Side-chain variants of a minibinder against a DinB family protein

The target was a DinB family protein from a Chloroflexia bacterium: MATQTSTIALEDFRSGFLINWEEAFTDVTGIFLDKGTSMFETLATISAEEASRPVGGGCANIAAQVNHIWFYLDLTNRLGRGEDVGKPDWDGSWRVGKVDDDEWRRLVDQLRDAYEEVKRFASSFEGWDERFIGGAFGMLAHCAYHLGEIRACLCVIKGNRDNGA

The starting design was a 76-residue minibinder: SSSSGLSSLSPRARAWALAFAAVGISKELNFYKDDPDEELERKARELTRRRAERDGLDDDDEEELLRLVRRLVLGE

The predicted pose of the binder on its target:
Amino acid sequence: MATQTSTIALEDFRSGFLINWEEAFTDVTGIFLDKGTSMFETLATISAEEASRPVGGGCANIAAQVNHIWFYLDLTNRLGRGEDVGKPDWDGSWRVGKVDDDEWRRLVDQLRDAYEEVKRFASSFEGWDERFIGGAFGMLAHCAYHLGEIRACLCVIKGNRDNGA
Amino acid sequence: SSSSGLSSLSPRARAWALAFAAVGISKELNFYKDDPDEELERKARELTRRRAERDGLDDDDEEELLRLVRRLVLGE
Repeated sequence: MATQTSTIALEDFRSGFLINWEEAFTDVTGIFLDKGTSMFETLATISAEEASRPVGGGCANIAAQVNHIWFYLDLTNRLGRGEDVGKPDWDGSWRVGKVDDDEWRRLVDQLRDAYEEVKRFASSFEGWDERFIGGAFGMLAHCAYHLGEIRACLCVIKGNRDNGA
Repeated sequence: SSSSGLSSLSPRARAWALAFAAVGISKELNFYKDDPDEELERKARELTRRRAERDGLDDDDEEELLRLVRRLVLGE
């Protein structure tokens, strides 16, 4: 009895990764998010004051969450470019407190730049196989996980604001 | 040489392949950042081997991954 092997086309994996990547950040198509709840749609509704707001319990504020997501992507992009990055300060990726409007805009813009670099790589990369699948899923999951934390925090912040208005 | 590993990719594509694994291992090793360097070295080798096996890396790619991981965790 012959053994059967299942395969998928590289283009199908790439396309599957890209639609999830786009959904997480820019263009919700209903895979795992509700309309309007992607990363940049969410961040566009957040003021610097809201991003700075302490959440208690030693938990990161929204600005710190955005910086941490960027840190992960930036590290990955720099290593992918062949840069020598030294010893990354993972704990430091969380150390963002109060940000003003210019600082908040820069955090969002640098996250957007990191997102776009990953997108460009994924769109042209020819080596999609088991060596990348776990890492690619981990990267996507990391971003989506922290989006969920941002949205939960924002829900509380916006609800409290309504009560105080 | 002519193995089937990541060496068949362009240098940039190979760097990206290794970056995914190295970032994950770096993040995991940060759980143990206060361990002595000897223990970090042992963990780095263990985690690199485990990741290389999971990801199907050949020996040359595993050696390069270990080099990257050691640089990320030991700062060398």

The site was largely helical. The binder's second helix lay across a mostly nonpolar surface formed by target Tyr72, Thr76, Leu79, Trp90, Phe121 and Phe132, with target Asp84, Asp91 and Arg131 supplying charge around it. All structures and outcomes described here were predicted by a model and have not been verified by experiment. Each mutant was compared with the parent sequence, meaning the best design up to that point.

Grafting A19S onto the parent sequence left its predicted grip on the target about the same. In the second helix, serine touched target Leu79 just as alanine had, so a small hydroxyl group seemed to be tolerated. Alanine was retained.

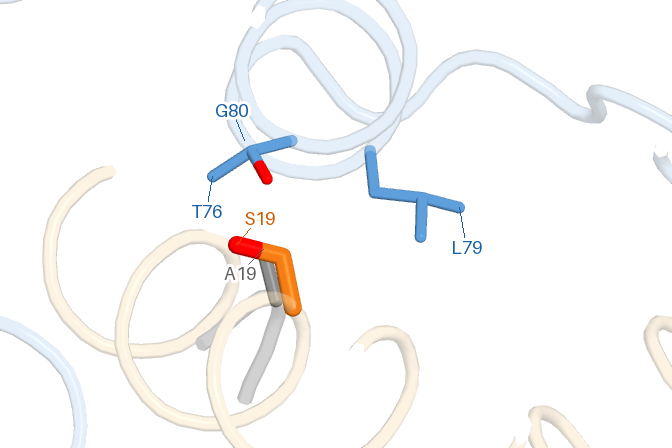
A19S near target Thr76, Leu79 and Gly80, with the old side chain gray, the new one orange and target residues blue. The close-ups each come from a single predicted structure, whose polar contacts are dashed; the discussion ignores those that don't recur across predictions.

The A19T mutant, modelled with the target, was seemingly a weaker binder. Threonine reached target Thr76 as well as Leu79, but binder Ala15, Trp16 and Val23 lost contact with target Gly80, Val118 and Thr76, respectively. Its branched side chain may have unseated the helix where alanine and serine fitted.

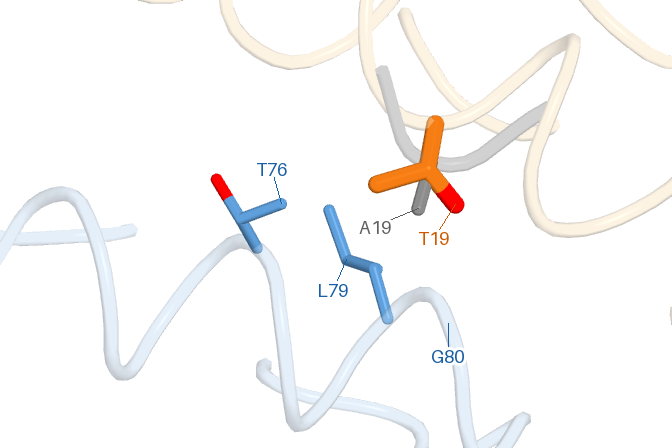
A19T beside target Thr76, Leu79 and Gly80.

With L57F in place, the binder was predicted to outperform the parent sequence. This loop residue rested against target Arg131 before and after, and a flat aromatic ring probably made a better partner for arginine than leucine did. The change was kept, although binder Trp16 drew away from target Thr76 and Val118.

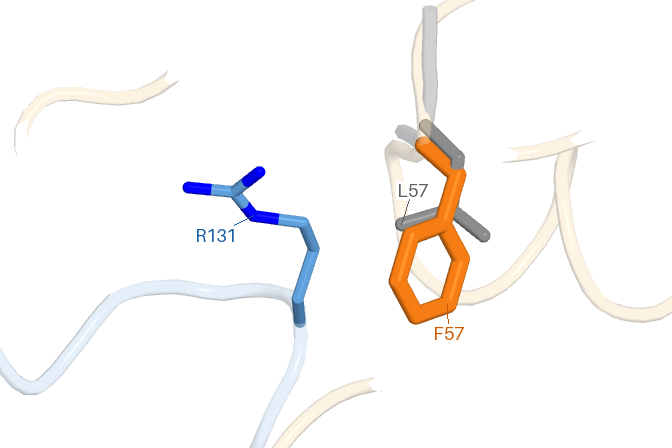
L57F beside target Arg131.

Introducing W16N/G75W greatly loosened the predicted grip. In the second helix, Trp16 had touched target Asn77, Gly80, Glu117 and Phe121 and hydrogen-bonded to the Gly80 backbone, whereas asparagine kept only Phe121. The new tryptophan at loop position 75 found no steady partner, and binder Ala17, Phe20 and Lys27 also lost contacts. Removal of the Trp16 ring was the likelier cause, but the changes were not tested separately.

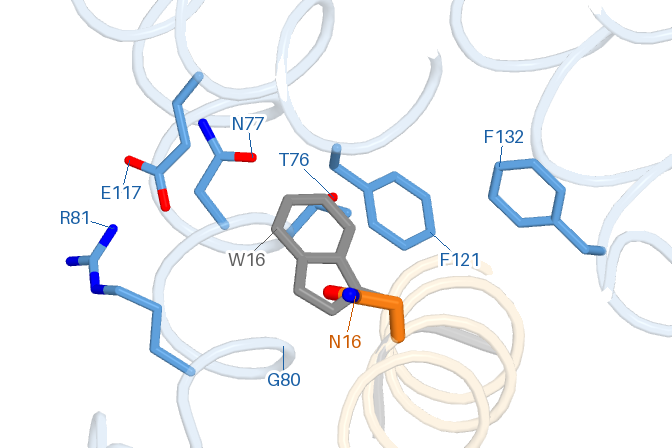
W16N among target Thr76, Asn77, Gly80, Glu117 and Phe121.

In the modelled complex, the F20M mutant appeared to be a stronger binder, and it became the parent sequence. Phenylalanine, in the middle of the second helix, had touched target Thr76, Phe132, Gly135, Ala136 and Met139. Methionine kept only Phe132 and Gly135, while binder Arg12 reached target Phe121 and binder Lys33 eased away from target Asp91. The contacts alone did not explain the gain, though a flexible chain may have fitted with less strain than a rigid ring.

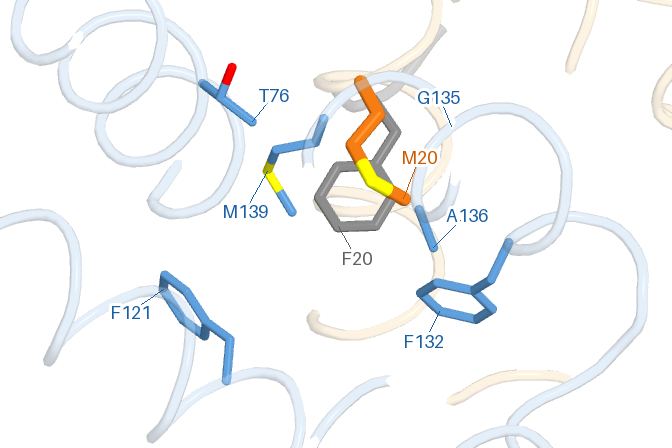
F20M among target Thr76, Phe132, Gly135, Ala136 and Met139.

With A17L/K27E in place, the binder outperformed the parent sequence in the predictions. Both changes lay in the second helix. Leucine kept alanine's contact with target Phe132 and extended to Arg131. Lysine had lain against target Tyr72 and Trp90; glutamate kept Trp90 and hydrogen-bonded to target His68 and His142, whose rings can donate hydrogen bonds to a carboxylate. Fuller packing, the new polar bonds or both could have been responsible, and the changes were carried forward together.

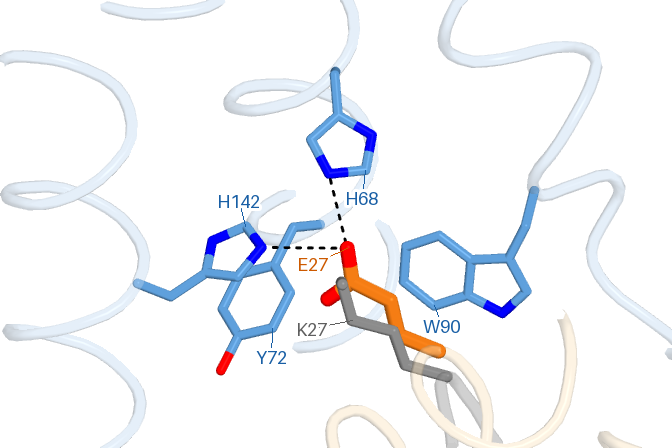
K27E among target His68, Tyr72, Trp90 and His142.

Grafting G56A onto this parent sequence left its computed grip essentially unchanged. The loop glycine had only grazed target Arg131, and alanine merely brushed Glu130 and Arg131. The added methyl group apparently had little to rest on and was not kept.

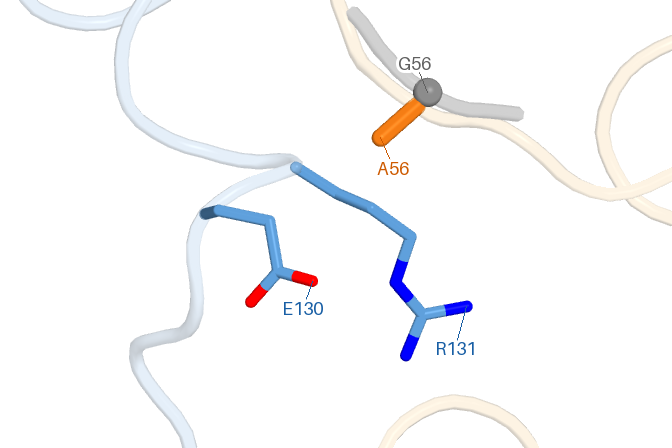
G56A near target Glu130 and Arg131.

The L74K mutant was seemingly no different as a binder when modelled. Leucine in the fourth helix had scarcely reached target Lys87, and lysine made no lasting contact. Elsewhere, binder Glu27 lost its hydrogen bond to target His142 without evident net cost. The parent sequence stood.

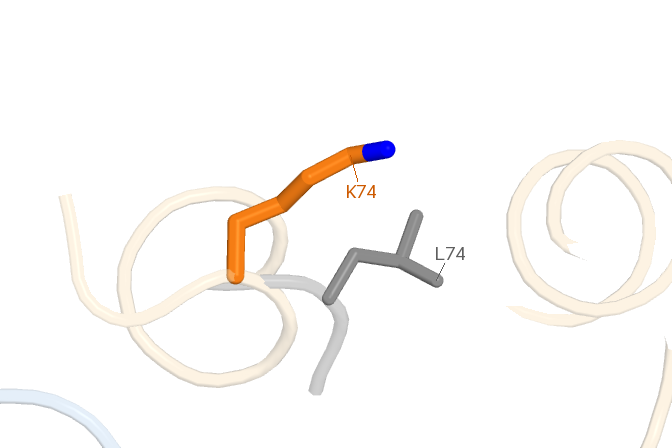
L74K, with no target residue close enough to be drawn.

With S8D in place, the binder was predicted to match the parent sequence. Serine in the first helix had been at the fringe of target Arg131, and aspartate formed no steady contact despite its complementary charge. Serine was retained.

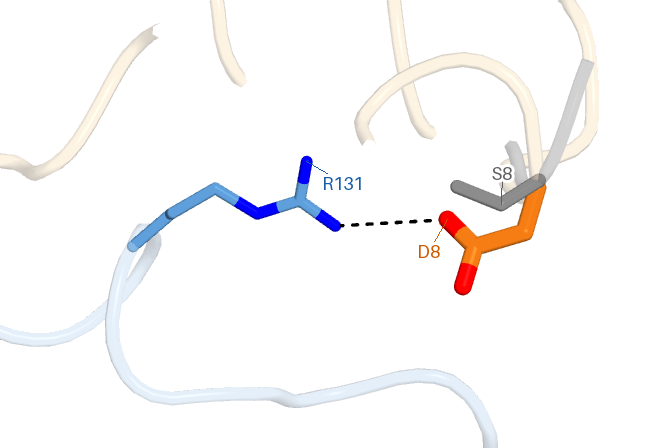
S8D near target Arg131.

Introducing R71K made little difference to the predicted grip. Arginine in the fourth helix had formed a salt bridge with target Asp84, whereas lysine only skimmed Asp84, Gly86 and Lys87 in that target loop. The bridge probably contributed little, as is common where water competes for the charges. Arginine stayed.

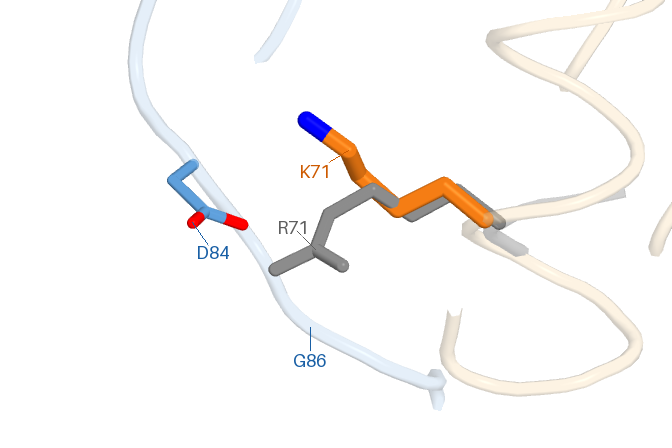
R71K near target Asp84 and Gly86.

The modelled R12S mutant seemed to bind about as well as the parent sequence and was not adopted. Arginine, early in the second helix, had made only glancing contact with target Gly80, Phe121 and Ser124. Serine remained marginally near Gly80 and Phe121, so shortening the side chain apparently gave up little.

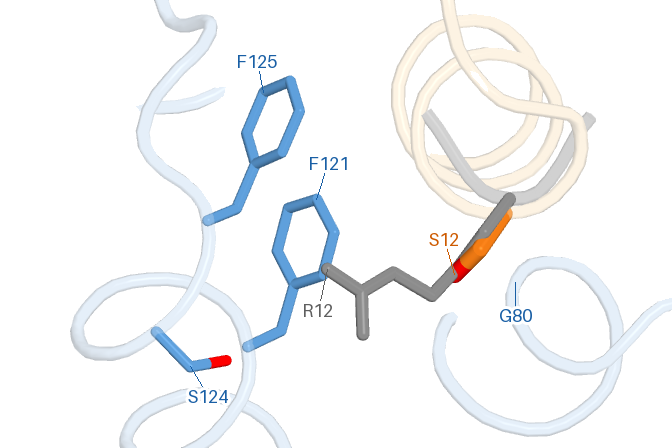
R12S near target Gly80, Phe121, Ser124 and Phe125.

Carrying D55Y, the binder matched the parent sequence in the predictions. Aspartate in the third helix had hardly engaged the target, while tyrosine lay against target Gly134 and Gly135 and hydrogen-bonded to their backbone. Binder Ala19 also reached target Thr76, and binder Lys33 lost its packing against target Asp91. Why the added contacts brought no net gain was unclear, and the change was set aside.

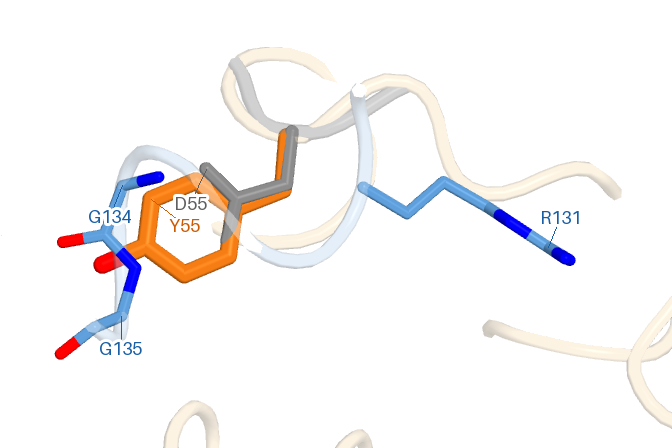
D55Y beside target Arg131, Gly134 and Gly135.

Grafting L17W onto the parent sequence loosened its predicted grip. Leucine had spanned target Arg131 and Phe132, but the larger tryptophan held only Phe132. The indole was probably too bulky to sit well in a space that had accommodated alanine and leucine.

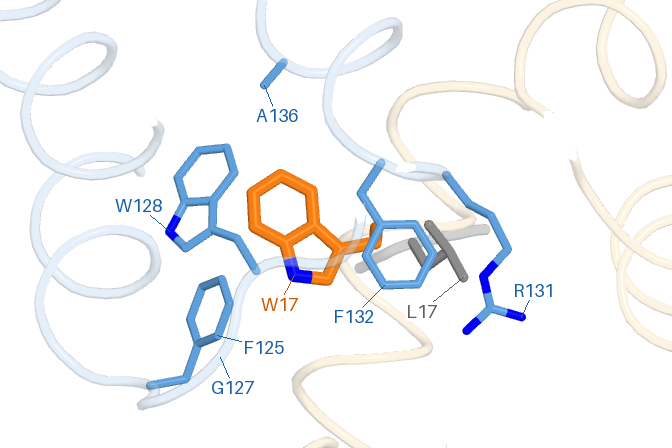
L17W among target Phe125, Trp128, Arg131 and Phe132.

The M20Y mutant, modelled with the target, was seemingly a far weaker binder. Tyrosine hydrogen-bonded to the backbone of target Arg131 and Gly135 and touched Gly134 and Gly135, but gave up methionine's contact with Phe132. Binder Glu27 also lost its bond to target His142. As with phenylalanine, a rigid ring may have fitted poorly, and stripping water from the hydroxyl may have cost more than its new bonds repaid.

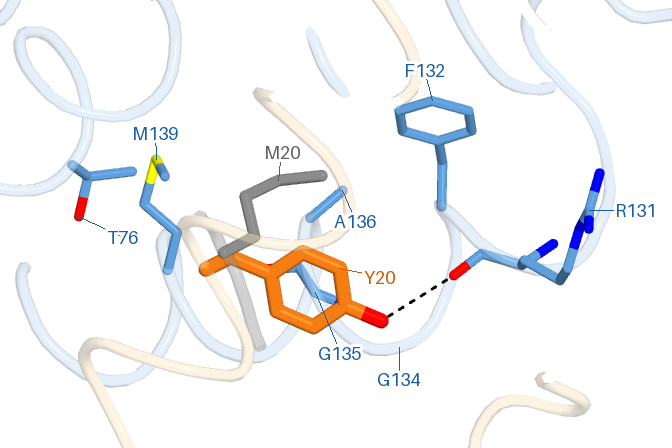
M20Y among target Arg131, Phe132, Gly134 and Gly135.

With N30F/K33I in place, the binder was predicted to underperform the parent sequence. Asn30 in the second helix had touched target Trp90 and hydrogen-bonded to Asp91; phenylalanine touched both but could not supply that bond. Isoleucine in the following loop lost the salt bridge from binder Lys33 to target Asp91, and binder Val23 and Ser26 lost their hold on target Trp90. Despite contacts gained elsewhere, depriving Asp91 of polar partners was a plausible cause, though neither change could be blamed alone.

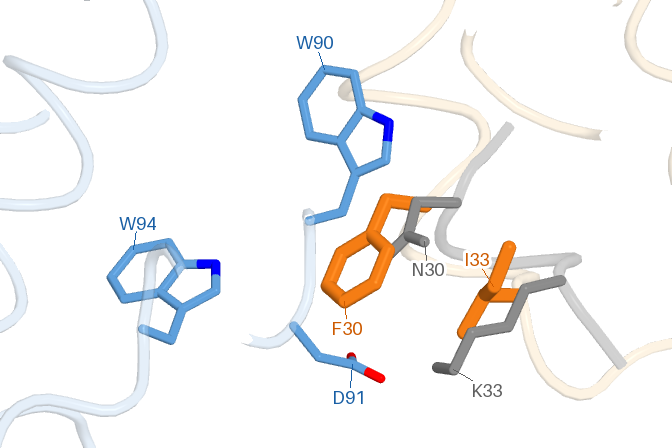
N30F/K33I near target Trp90, Asp91 and Trp94.

The best design overall carried A17L/F20M/K27E/L57F and was predicted to be far better than the start, with a confidently modelled interface. Its sequence was: SSSSGLSSLSPRARAWLLAMAAVGISEELNFYKDDPDEELERKARELTRRRAERDGFDDDDEEELLRLVRRLVLGE

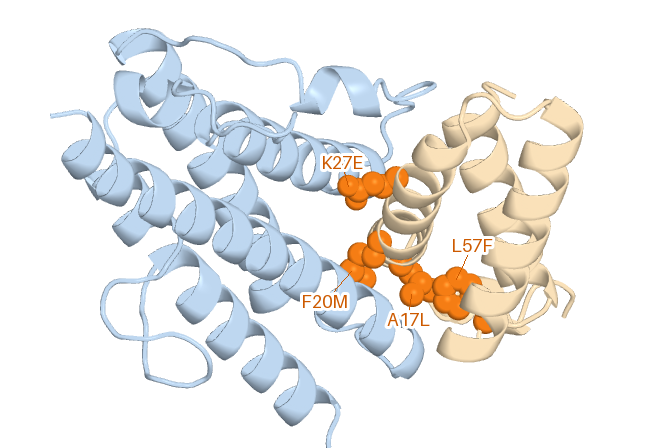
The final complex, with the target pale blue, the binder pale orange and the side chains of A17L/F20M/K27E/L57F as orange spheres.

The predictions favored an interface carried by the binder's second helix. Its nonpolar stretch used Trp16 against target Gly80 and Phe121, a small alanine or serine at position 19 against target Leu79, Leu17 and flexible Met20 against target Phe132, and Val23 against target Tyr72 and Trp90. Its polar end presented Glu27 to target His68 and His142, Ser26 to target Trp90, and Asn30, with nearby Lys33, to target Asp91. The gain from binder Leu17 and Glu27 was seen only jointly. Outside the helix, phenylalanine was preferred to leucine at position 57, beside target Arg131, which also formed a salt bridge with binder Asp61. The changes tried at binder positions 8, 12, 55, 56, 71 and 74 mattered little. The predictions disfavored tryptophan at 17, threonine at 19, aromatic rings at 20 (especially tyrosine), and the paired changes that removed binder Trp16 or the polar partners of target Asp91.